# Reading an Antibody Interface, One Mutant at a Time

The target is a ParB/Sulfiredoxin domain-containing protein from the cyanobacterium *Acaryochloris*, possibly one domain of a longer protein.

Target sequence: MSIHRYDLQLTENLSISKIKIDQEIQVLSKSNDAVISEFAEAMRKGADFPPITVFYDGSEYWLADGFSRIKAKEANGDSYILAEVEFGSRHEAKLYAVVTNTNQKSN

The binder is an antibody Fv, made of a heavy (VH) and a light (VL) variable domain.

Starting design: VH: QVQLQQSGGGSVKPGGSLKLSCSASGFTFDPFINSWVRQTPEKRLEWVASMLNNGNTYYPDTVKGRFTISRDTVKNIVYLQMSSLRSEDTAMYYCVRRLPSQYYWGQGTTVTVSS VL: DVLLTQTPLSLPVSLGEQASISCRSSQSLLHPGFINYLEWYLQKPGQSPKLLIYKASNRASGVPDRFSGSGSGTDFTLKISRVEAEDLGIYYCFQNGYTPLTFGGGTKLEIK

Modelled complex:
Amino acid sequence: MSIHRYDLQLTENLSISKIKIDQEIQVLSKSNDAVISEFAEAMRKGADFPPITVFYDGSEYWLADGFSRIKAKEANGDSYILAEVEFGSRHEAKLYAVVTNTNQKSN
Amino acid sequence: QVQLQQSGGGSVKPGGSLKLSCSASGFTFDPFINSWVRQTPEKRLEWVASMLNNGNTYYPDTVKGRFTISRDTVKNIVYLQMSSLRSEDTAMYYCVRRLPSQYYWGQGTTVTVSS
Amino acid sequence: DVLLTQTPLSLPVSLGEQASISCRSSQSLLHPGFINYLEWYLQKPGQSPKLLIYKASNRASGVPDRFSGSGSGTDFTLKISRVEAEDLGIYYCFQNGYTPLTFGGGTKLEIK
């Protein structure tokens, strides 16, 4: 039995130009160039990547997860990326990004 | 300014059908979730349907196959088609629309299923 | 299915007194990003339910700061620091992290 953790999850093929990054987490958007190149090549070869995570506050989409994936899409010249959309603020997106990045490092 | 106006309730015998309507005004085309929630005479709240902005629908097993959520995006109306109604479906039915900043609830419409 | 158990079922209070309502989930509602998909609603007599708290601890727009939500995982609490007459009604917790979406059985807040 396959049960998704976020059963009622909004998903959109979202224009990359609509996705903003909070300036306090810009350092997390500094990506490993080797990882970006590897992801970009895999995407060109048809690999499926999980959706990125963004928070929509009613005006803007704030990036919360998927920093390397979005850069890989940009490197391939793509204008759109599959995103899971959470309702929430810029601040919530920042907290999500910090917490998920910290948890990965703390494993 | 944002309003949800409900209609279409009433009394019906077991096995019957009803279609509930929820007209929305003052809403934009931002991402949103439409839902139906019912309240039994015992005051229990039960989720019965959701439709995501992309058109995907979700139902609990208790109503799956009997209830259908649908929408008319031009008229900004959300519907709940109910069929094969049972006495346990007797409740006050609320439409709910979730936006990024707020939830809106209709006033409710009563559905009574009895012999 | 996720079962939400509220305690107490009935909570008599005096005006100005603090009130505390518990919601226990049969499954953890903690999701990635440390998000708890738990909400609190108040239904006043003759009205539709109104959202008070979302994601366990965030007050909805227009909700007075005497309402606070806390907890994580399986144990959640709604507190009202100084109960007012307008706070009377039935309080429900609600989870939206798993389908079917489910409500607690309710807690009736009433005057002693």

Residues are numbered sequentially along each chain, not by an antibody scheme. The structures are computed, and every effect below is a model's estimate of the interface, untested by any experiment.

The site combined greasy, aromatic and acidic surfaces. In the starting model, VH lay over the target's Leu8, Leu10, Tyr56 and Phe87, with Pro100 of CDR-H3 also touching Asp57 and Gly58. VL covered the target's Arg5 to Leu8, reached Tyr96 and Val99 on a helix, and placed Lys55 between Glu86 and Glu92.

Each mutant was built on the template, the best design so far, and replaced it only if predicted to bind better.

## 1. VH proline 31 to isoleucine, VH arginine 98 to histidine, VL histidine 31 to lysine, VL glycine 97 to valine

These mutations fell in CDR-H1, CDR-H3, CDR-L1 and CDR-L3. The mutant was predicted to bind better and became the template. VH Pro31 had touched the target's Tyr56 and Phe87; Ile31 also reached Leu10, Glu12, Tyr61 and Val85, perhaps because its side chain is larger. VH His98 kept only a faint contact with Phe87, VL Lys31 stayed on Tyr6 but left Arg5, and VL Val97 changed little. The gain belongs to the set, not to any one mutation.

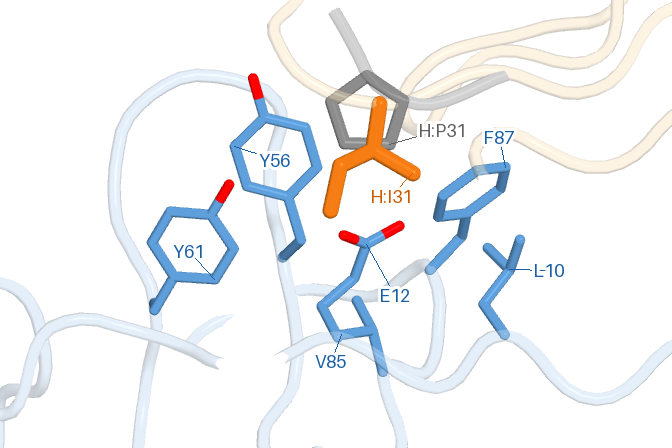
VH proline 31 to isoleucine, with the old side chain in gray, the new one in orange and the target's Leu10, Glu12, Tyr56, Tyr61, Val85 and Phe87 in blue. These views use one predicted model apiece and draw its polar contacts as dashes; the text goes by what most predictions agree on, which may be fewer bonds.

## 2. VH proline 100 to leucine, VL proline 32 to aspartate

One mutation sat in CDR-H3, the other in CDR-L1. Together they were predicted to weaken binding severely, so the template stood. VH Pro100 had rested against the target's Tyr56, Asp57, Gly58 and Phe87, while VL Pro32 only grazed Tyr96. The model could not place the mutant reliably, so there are no new contacts to explain the fall or divide the blame.

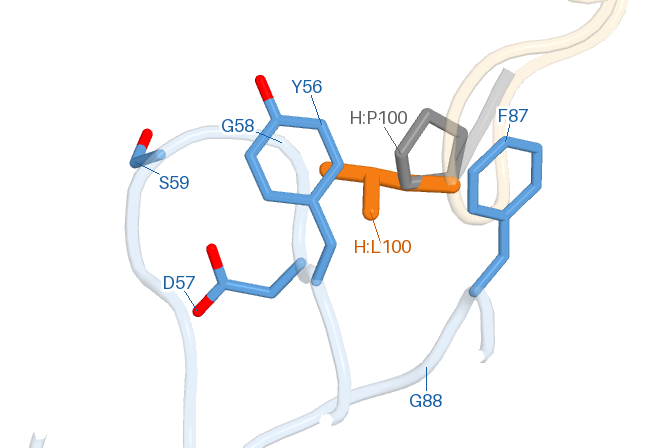
VH proline 100 to leucine, laid onto the earlier design's pose, near the target's Tyr56, Asp57, Gly58, Ser59, Phe87 and Gly88.

## 3. VH leucine 99 to valine, VL threonine 99 to phenylalanine

These changes lay in CDR-H3 and CDR-L3. Predicted affinity increased, and the mutant became the template. VL Thr99 had used its side chain to hydrogen-bond to the target's Asp7 and to the backbone of Ile3. Phe99 gave up both bonds but hydrogen-bonded to Asp7 through its own backbone and still covered Asp7 and Leu8. Its larger aromatic surface may have suited Leu8. VL Lys31 also gained a salt bridge with Glu86, although several contacts with Leu8 and Leu10 elsewhere were lost. VH Val99, like Leu99, only grazed Phe87. The two effects were not separated.

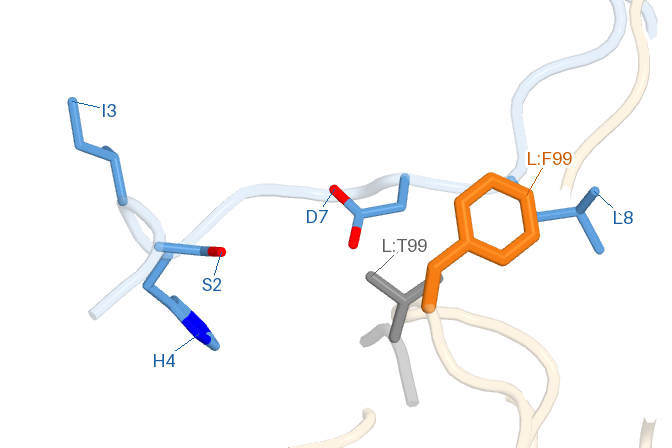
VL threonine 99 to phenylalanine, near the target's Ser2, Ile3, His4, Asp7 and Leu8.

## 4. VH histidine 98 to leucine, VL lysine 31 to tyrosine

The pair changed CDR-H3 and CDR-L1. The mutant was predicted to bind worse, leaving the template in place. VL Lys31 had formed salt bridges with the target's Glu84 and Glu86. Tyr31 turned instead to Ile3, His4, Arg5 and Tyr96, with side-chain hydrogen bonds to the backbone of Ile3 and Arg5. Losing a positive charge beside two glutamates probably hurt, though VH Leu98, with its weaker hold on Phe87, may have contributed.

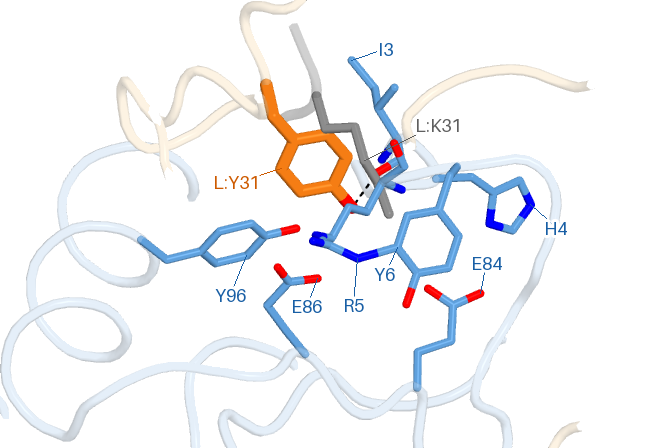
VL lysine 31 to tyrosine, near the target's Ile3, His4, Arg5, Tyr6, Glu84, Glu86 and Tyr96.

## 5. VH aspartate 30 to tyrosine, VL lysine 55 to arginine

These residues sat in CDR-H1 and CDR-L2. In silico, the mutant underperformed the template by a wide margin. VL Arg55 preserved its predecessor's salt bridge with the target's Glu92 and its hydrogen bond to the backbone of Phe87. VH Tyr30 kept a backbone hydrogen bond to Tyr56 but lost the one Asp30 had made to Tyr61. That lost polar contact may have mattered, but it hardly accounts for so large a drop.

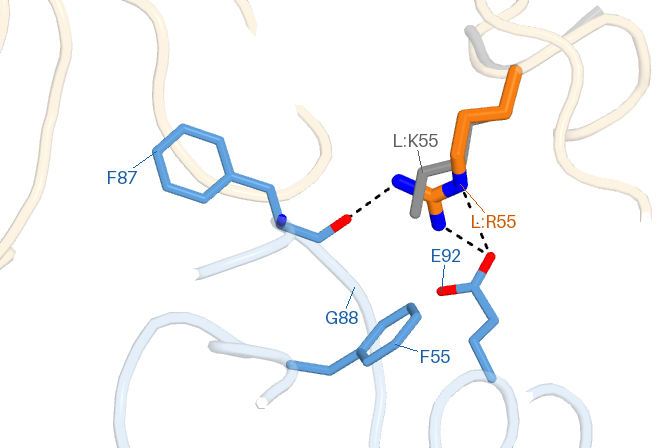
VL lysine 55 to arginine, near the target's Phe55, Phe87, Gly88 and Glu92.

## 6. VH isoleucine 31 to tryptophan

This single mutation enlarged a CDR-H1 side chain already in contact with the target. It was predicted to destabilize the complex strongly. Trp31 still touched Glu12, Tyr56, Tyr61, Val85 and Phe87, and even added a hydrogen bond to Glu12. Elsewhere, VH Asn53 lost its contact with Glu12, and VL Leu30 and Pro32 lost theirs with Tyr6. The bulky ring system may have fitted poorly, although new contacts also formed and the tally alone does not explain the result.

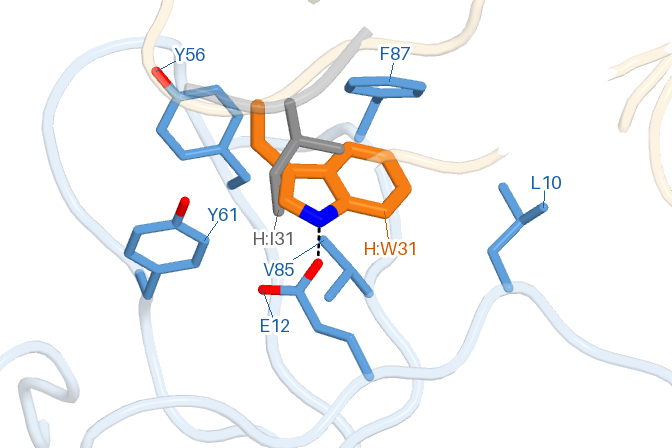
VH isoleucine 31 to tryptophan, near the target's Leu10, Glu12, Tyr56, Tyr61, Val85 and Phe87.

## 7. VH aspartate 30 to methionine

Here CDR-H1 exchanged a charged side chain for a greasy one. The mutant was predicted to bind worse. Met30 retained the backbone hydrogen bond to the target's Tyr56 and lay against both Tyr56 and Tyr61, but the hydrogen bond from Asp30 to Tyr61 was gone. Greasy contact apparently did not repay the lost polar one.

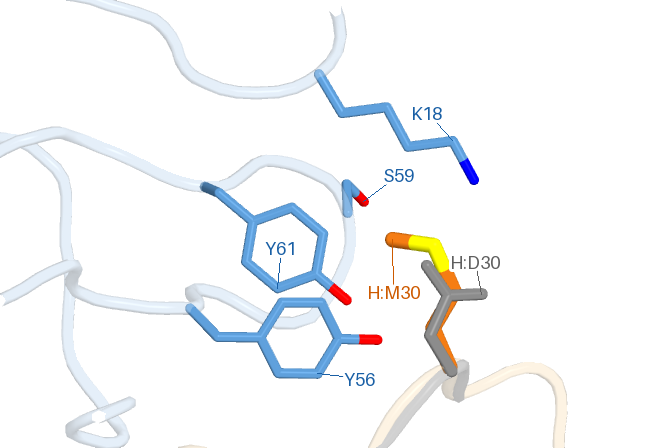
VH aspartate 30 to methionine, near the target's Lys18, Tyr56, Ser59 and Tyr61.

## 8. VL glycine 33 to proline

This position lay in CDR-L1, facing the target's helix. The mutation was predicted to strengthen binding, and its carrier became the template. Gly33 had made only slight contact with Tyr96 and Val99; Pro33 settled firmly against both, probably because it offered nonpolar surface that glycine lacks. VL Phe34 moved from Val99 to Leu95 and Tyr96, and VL Lys31 gained a backbone hydrogen bond to Tyr6. Contacts from VL Pro32 to Tyr6 and from VL Asn96 to Leu8 were lost.

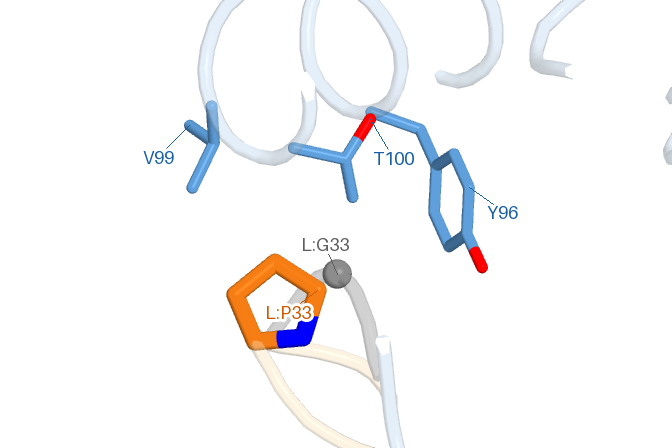
VL glycine 33 to proline, near the target's Tyr96, Val99 and Thr100.

## 9. VL isoleucine 35 to leucine

Another CDR-L1 mutation swapped one greasy side chain for its isomer. Predicted affinity was essentially unchanged, and the template stayed. Both residues touched the target's Phe55 and Glu86, as might be expected from their equal size and similar character. VL Tyr98 gained a side-chain hydrogen bond to the backbone of Arg5, while VL Lys55 lost its salt bridge with Glu86.

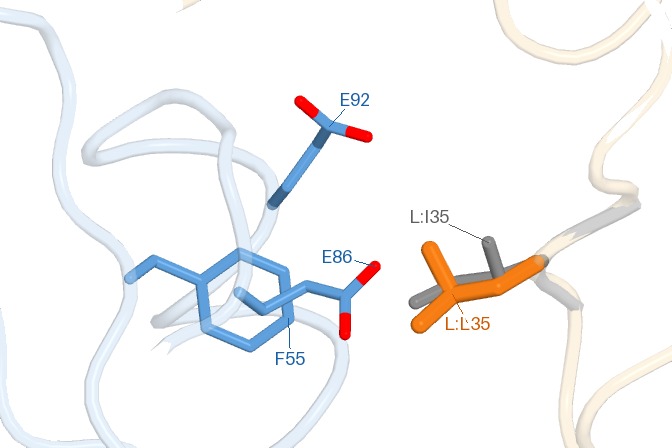
VL isoleucine 35 to leucine, near the target's Phe55, Glu86 and Glu92.

## 10. VH isoleucine 31 to aspartate, VL valine 97 to alanine

The mutations altered CDR-H1 and CDR-L3. The pair was predicted to weaken binding. VH Asp31 kept Tyr56 and Phe87 but lost Tyr61 and Val85, and its negative charge sat close to the target's Glu12, a likely source of repulsion. VL Ala97 no longer touched Tyr6, and its backbone hydrogen bonds shifted from Asp7 and Leu8 to Arg5. The two contributions cannot be separated.

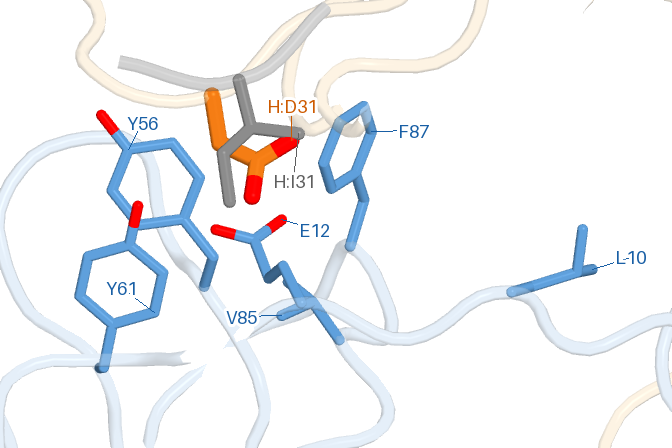
VH isoleucine 31 to aspartate, near the target's Leu10, Glu12, Tyr56, Tyr61, Val85 and Phe87.

## 11. VH proline 100 to leucine

This CDR-H3 mutation was now tested alone. It was predicted to destabilize the complex greatly. Leu100 still met the target's Tyr56, Asp57 and Gly58 but lost Phe87, and VL Lys55 lost its salt bridge with Glu86. Leucine's larger side chain may fit this spot less well, though these modest changes do not fully explain the size of the loss.

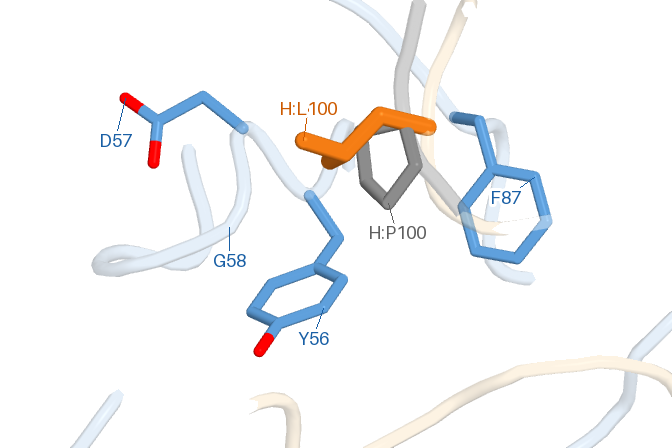
VH proline 100 to leucine, near the target's Tyr56, Asp57, Gly58 and Phe87.

## 12. VH asparagine 34 to aspartate

This CDR-H1 residue had no steady contact with the target. The mutant was predicted to bind about as well as the template. Asp34 made no steady contact either, so the added charge probably lay too far away to matter.

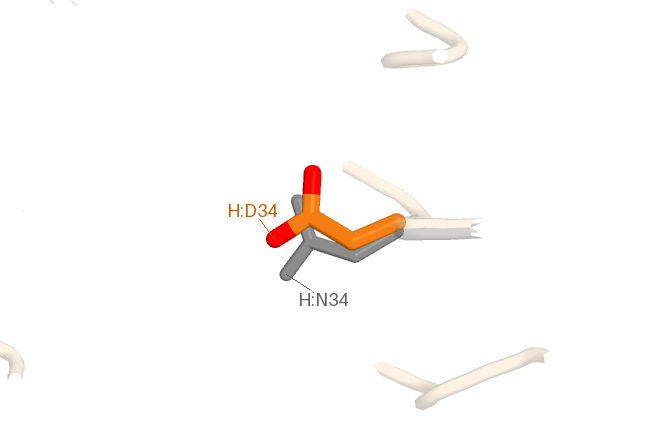
VH asparagine 34 to aspartate, with no target residue close enough to be drawn.

## 13. VH asparagine 53 to lysine, VH proline 100 to tyrosine, VL lysine 31 to glutamine, VL tyrosine 98 to tryptophan

Four mutations spanned CDR-H2, CDR-H3, CDR-L1 and CDR-L3. Predicted affinity decreased sharply. In the template, VH Asn53 hydrogen-bonded to the target's Glu12, VH Pro100 touched Tyr56 through Gly58 and Phe87, VL Lys31 bridged Glu84 and Glu86, and VL Tyr98 covered Tyr6. The model found no dependable arrangement for the mutant, so the cause remains open.

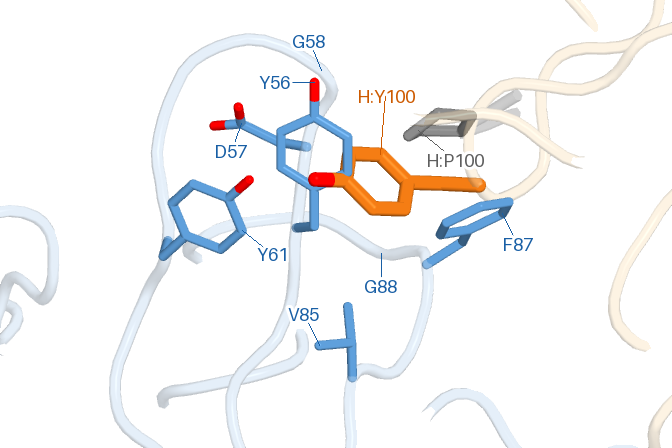
VH proline 100 to tyrosine, laid onto the earlier design's pose, near the target's Tyr56, Asp57, Gly58, Tyr61, Val85, Phe87 and Gly88.

## 14. VH threonine 28 to serine

At the edge of CDR-H1, this mutation removed one methyl group. The mutant matched the template in silico. Thr28 had no steady contact with the target, and Ser28 merely brushed Gly58. Such a small change at the margin would be expected to matter little.

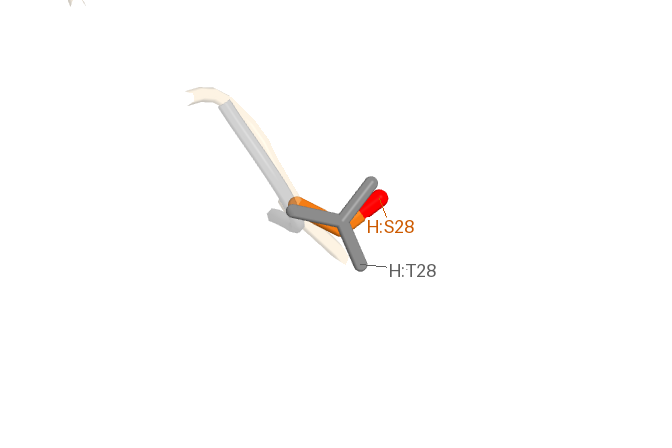
VH threonine 28 to serine, with no target residue close enough to be drawn.

## 15. VH phenylalanine 29 to aspartate, VH aspartate 30 to glycine, VH proline 100 to leucine, VL proline 32 to phenylalanine

This mutant changed CDR-H1 twice, and CDR-H3 and CDR-L1 once each. It was predicted to bind far worse. VH Asp29 lost the contact with the target's Gly58, and VH Gly30, lacking a side chain, lost the hydrogen bond to Tyr61. VH Leu100 kept all four of proline's neighbors, while VL Phe32 only skimmed Tyr96. Since leucine 100 alone had already brought a large predicted loss, the other three mutations cannot be judged.

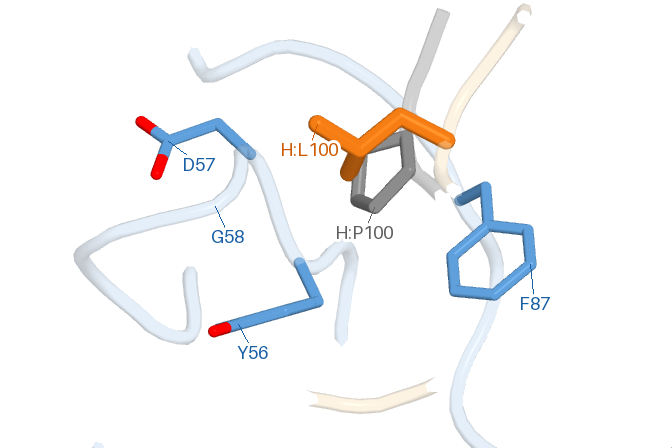
VH proline 100 to leucine, near the target's Tyr56, Asp57, Gly58 and Phe87.

## 16. VH asparagine 53 to lysine, VL valine 97 to alanine

These mutations lay in CDR-H2 and CDR-L3. The mutant was predicted to bind worse. VH Lys53 rested against the target's Glu12 but replaced asparagine's hydrogen bond with no recorded salt bridge. VL Ala97, with less greasy surface, lost Tyr6 and kept a backbone hydrogen bond to Asp7 but not to Leu8. Either mutation could have contributed.

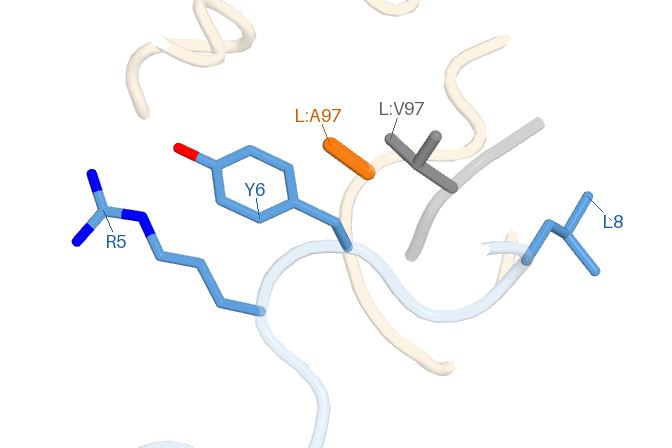
VL valine 97 to alanine, near the target's Arg5, Tyr6 and Leu8.

## The final design

The best design was the template set by VL proline 33. It also carried VH Ile31, His98 and Val99, and VL Lys31, Val97 and Phe99, and it was predicted to bind far better than the starting design.

Final design: VH: QVQLQQSGGGSVKPGGSLKLSCSASGFTFDIFINSWVRQTPEKRLEWVASMLNNGNTYYPDTVKGRFTISRDTVKNIVYLQMSSLRSEDTAMYYCVRHVPSQYYWGQGTTVTVSS VL: DVLLTQTPLSLPVSLGEQASISCRSSQSLLKPPFINYLEWYLQKPGQSPKLLIYKASNRASGVPDRFSGSGSGTDFTLKISRVEAEDLGIYYCFQNVYFPLTFGGGTKLEIK

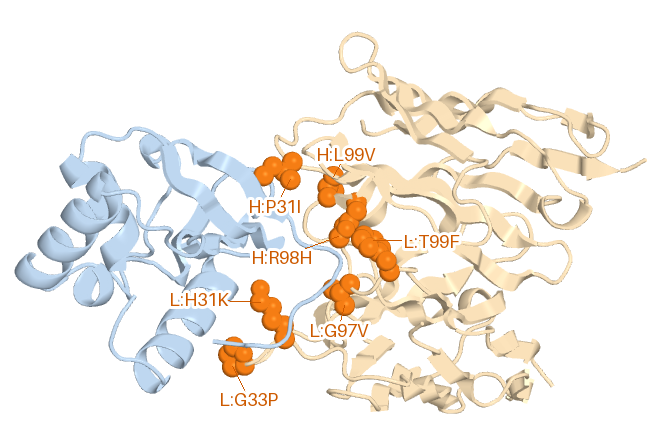
The whole final complex, with the target in pale blue, the binder in pale orange and the side chains that differ from the start as orange spheres.

## What this target wants from a binder

The predictions favor a mid-sized greasy side chain at VH 31, among the target's Glu12, Tyr56, Tyr61, Val85 and Phe87. Tryptophan there was disfavored on its own, and aspartate in company. At VH 30 they favor aspartate, which hydrogen-bonds to Tyr61; methionine alone fared worse. Proline at VH 100 is the clearest requirement, since leucine alone brought a large predicted loss.

On the light chain, the predictions favor proline at 33, against Tyr96 and Val99. Lysine at 31 suits Glu84 and Glu86, although its replacements were tested only alongside other mutations. The same doubt covers valine at 97 and phenylalanine at 99, which face Tyr6, Asp7 and Leu8. VL Lys55 also answers acidic residues, Glu86 and Glu92, but arginine there was never tested alone.

In short, the predictions favor fitted greasy surface over the aromatic patches and positive charge beside the glutamates. They advise against negative charge near Glu12, excess bulk at VH 31 and any replacement of VH Pro100.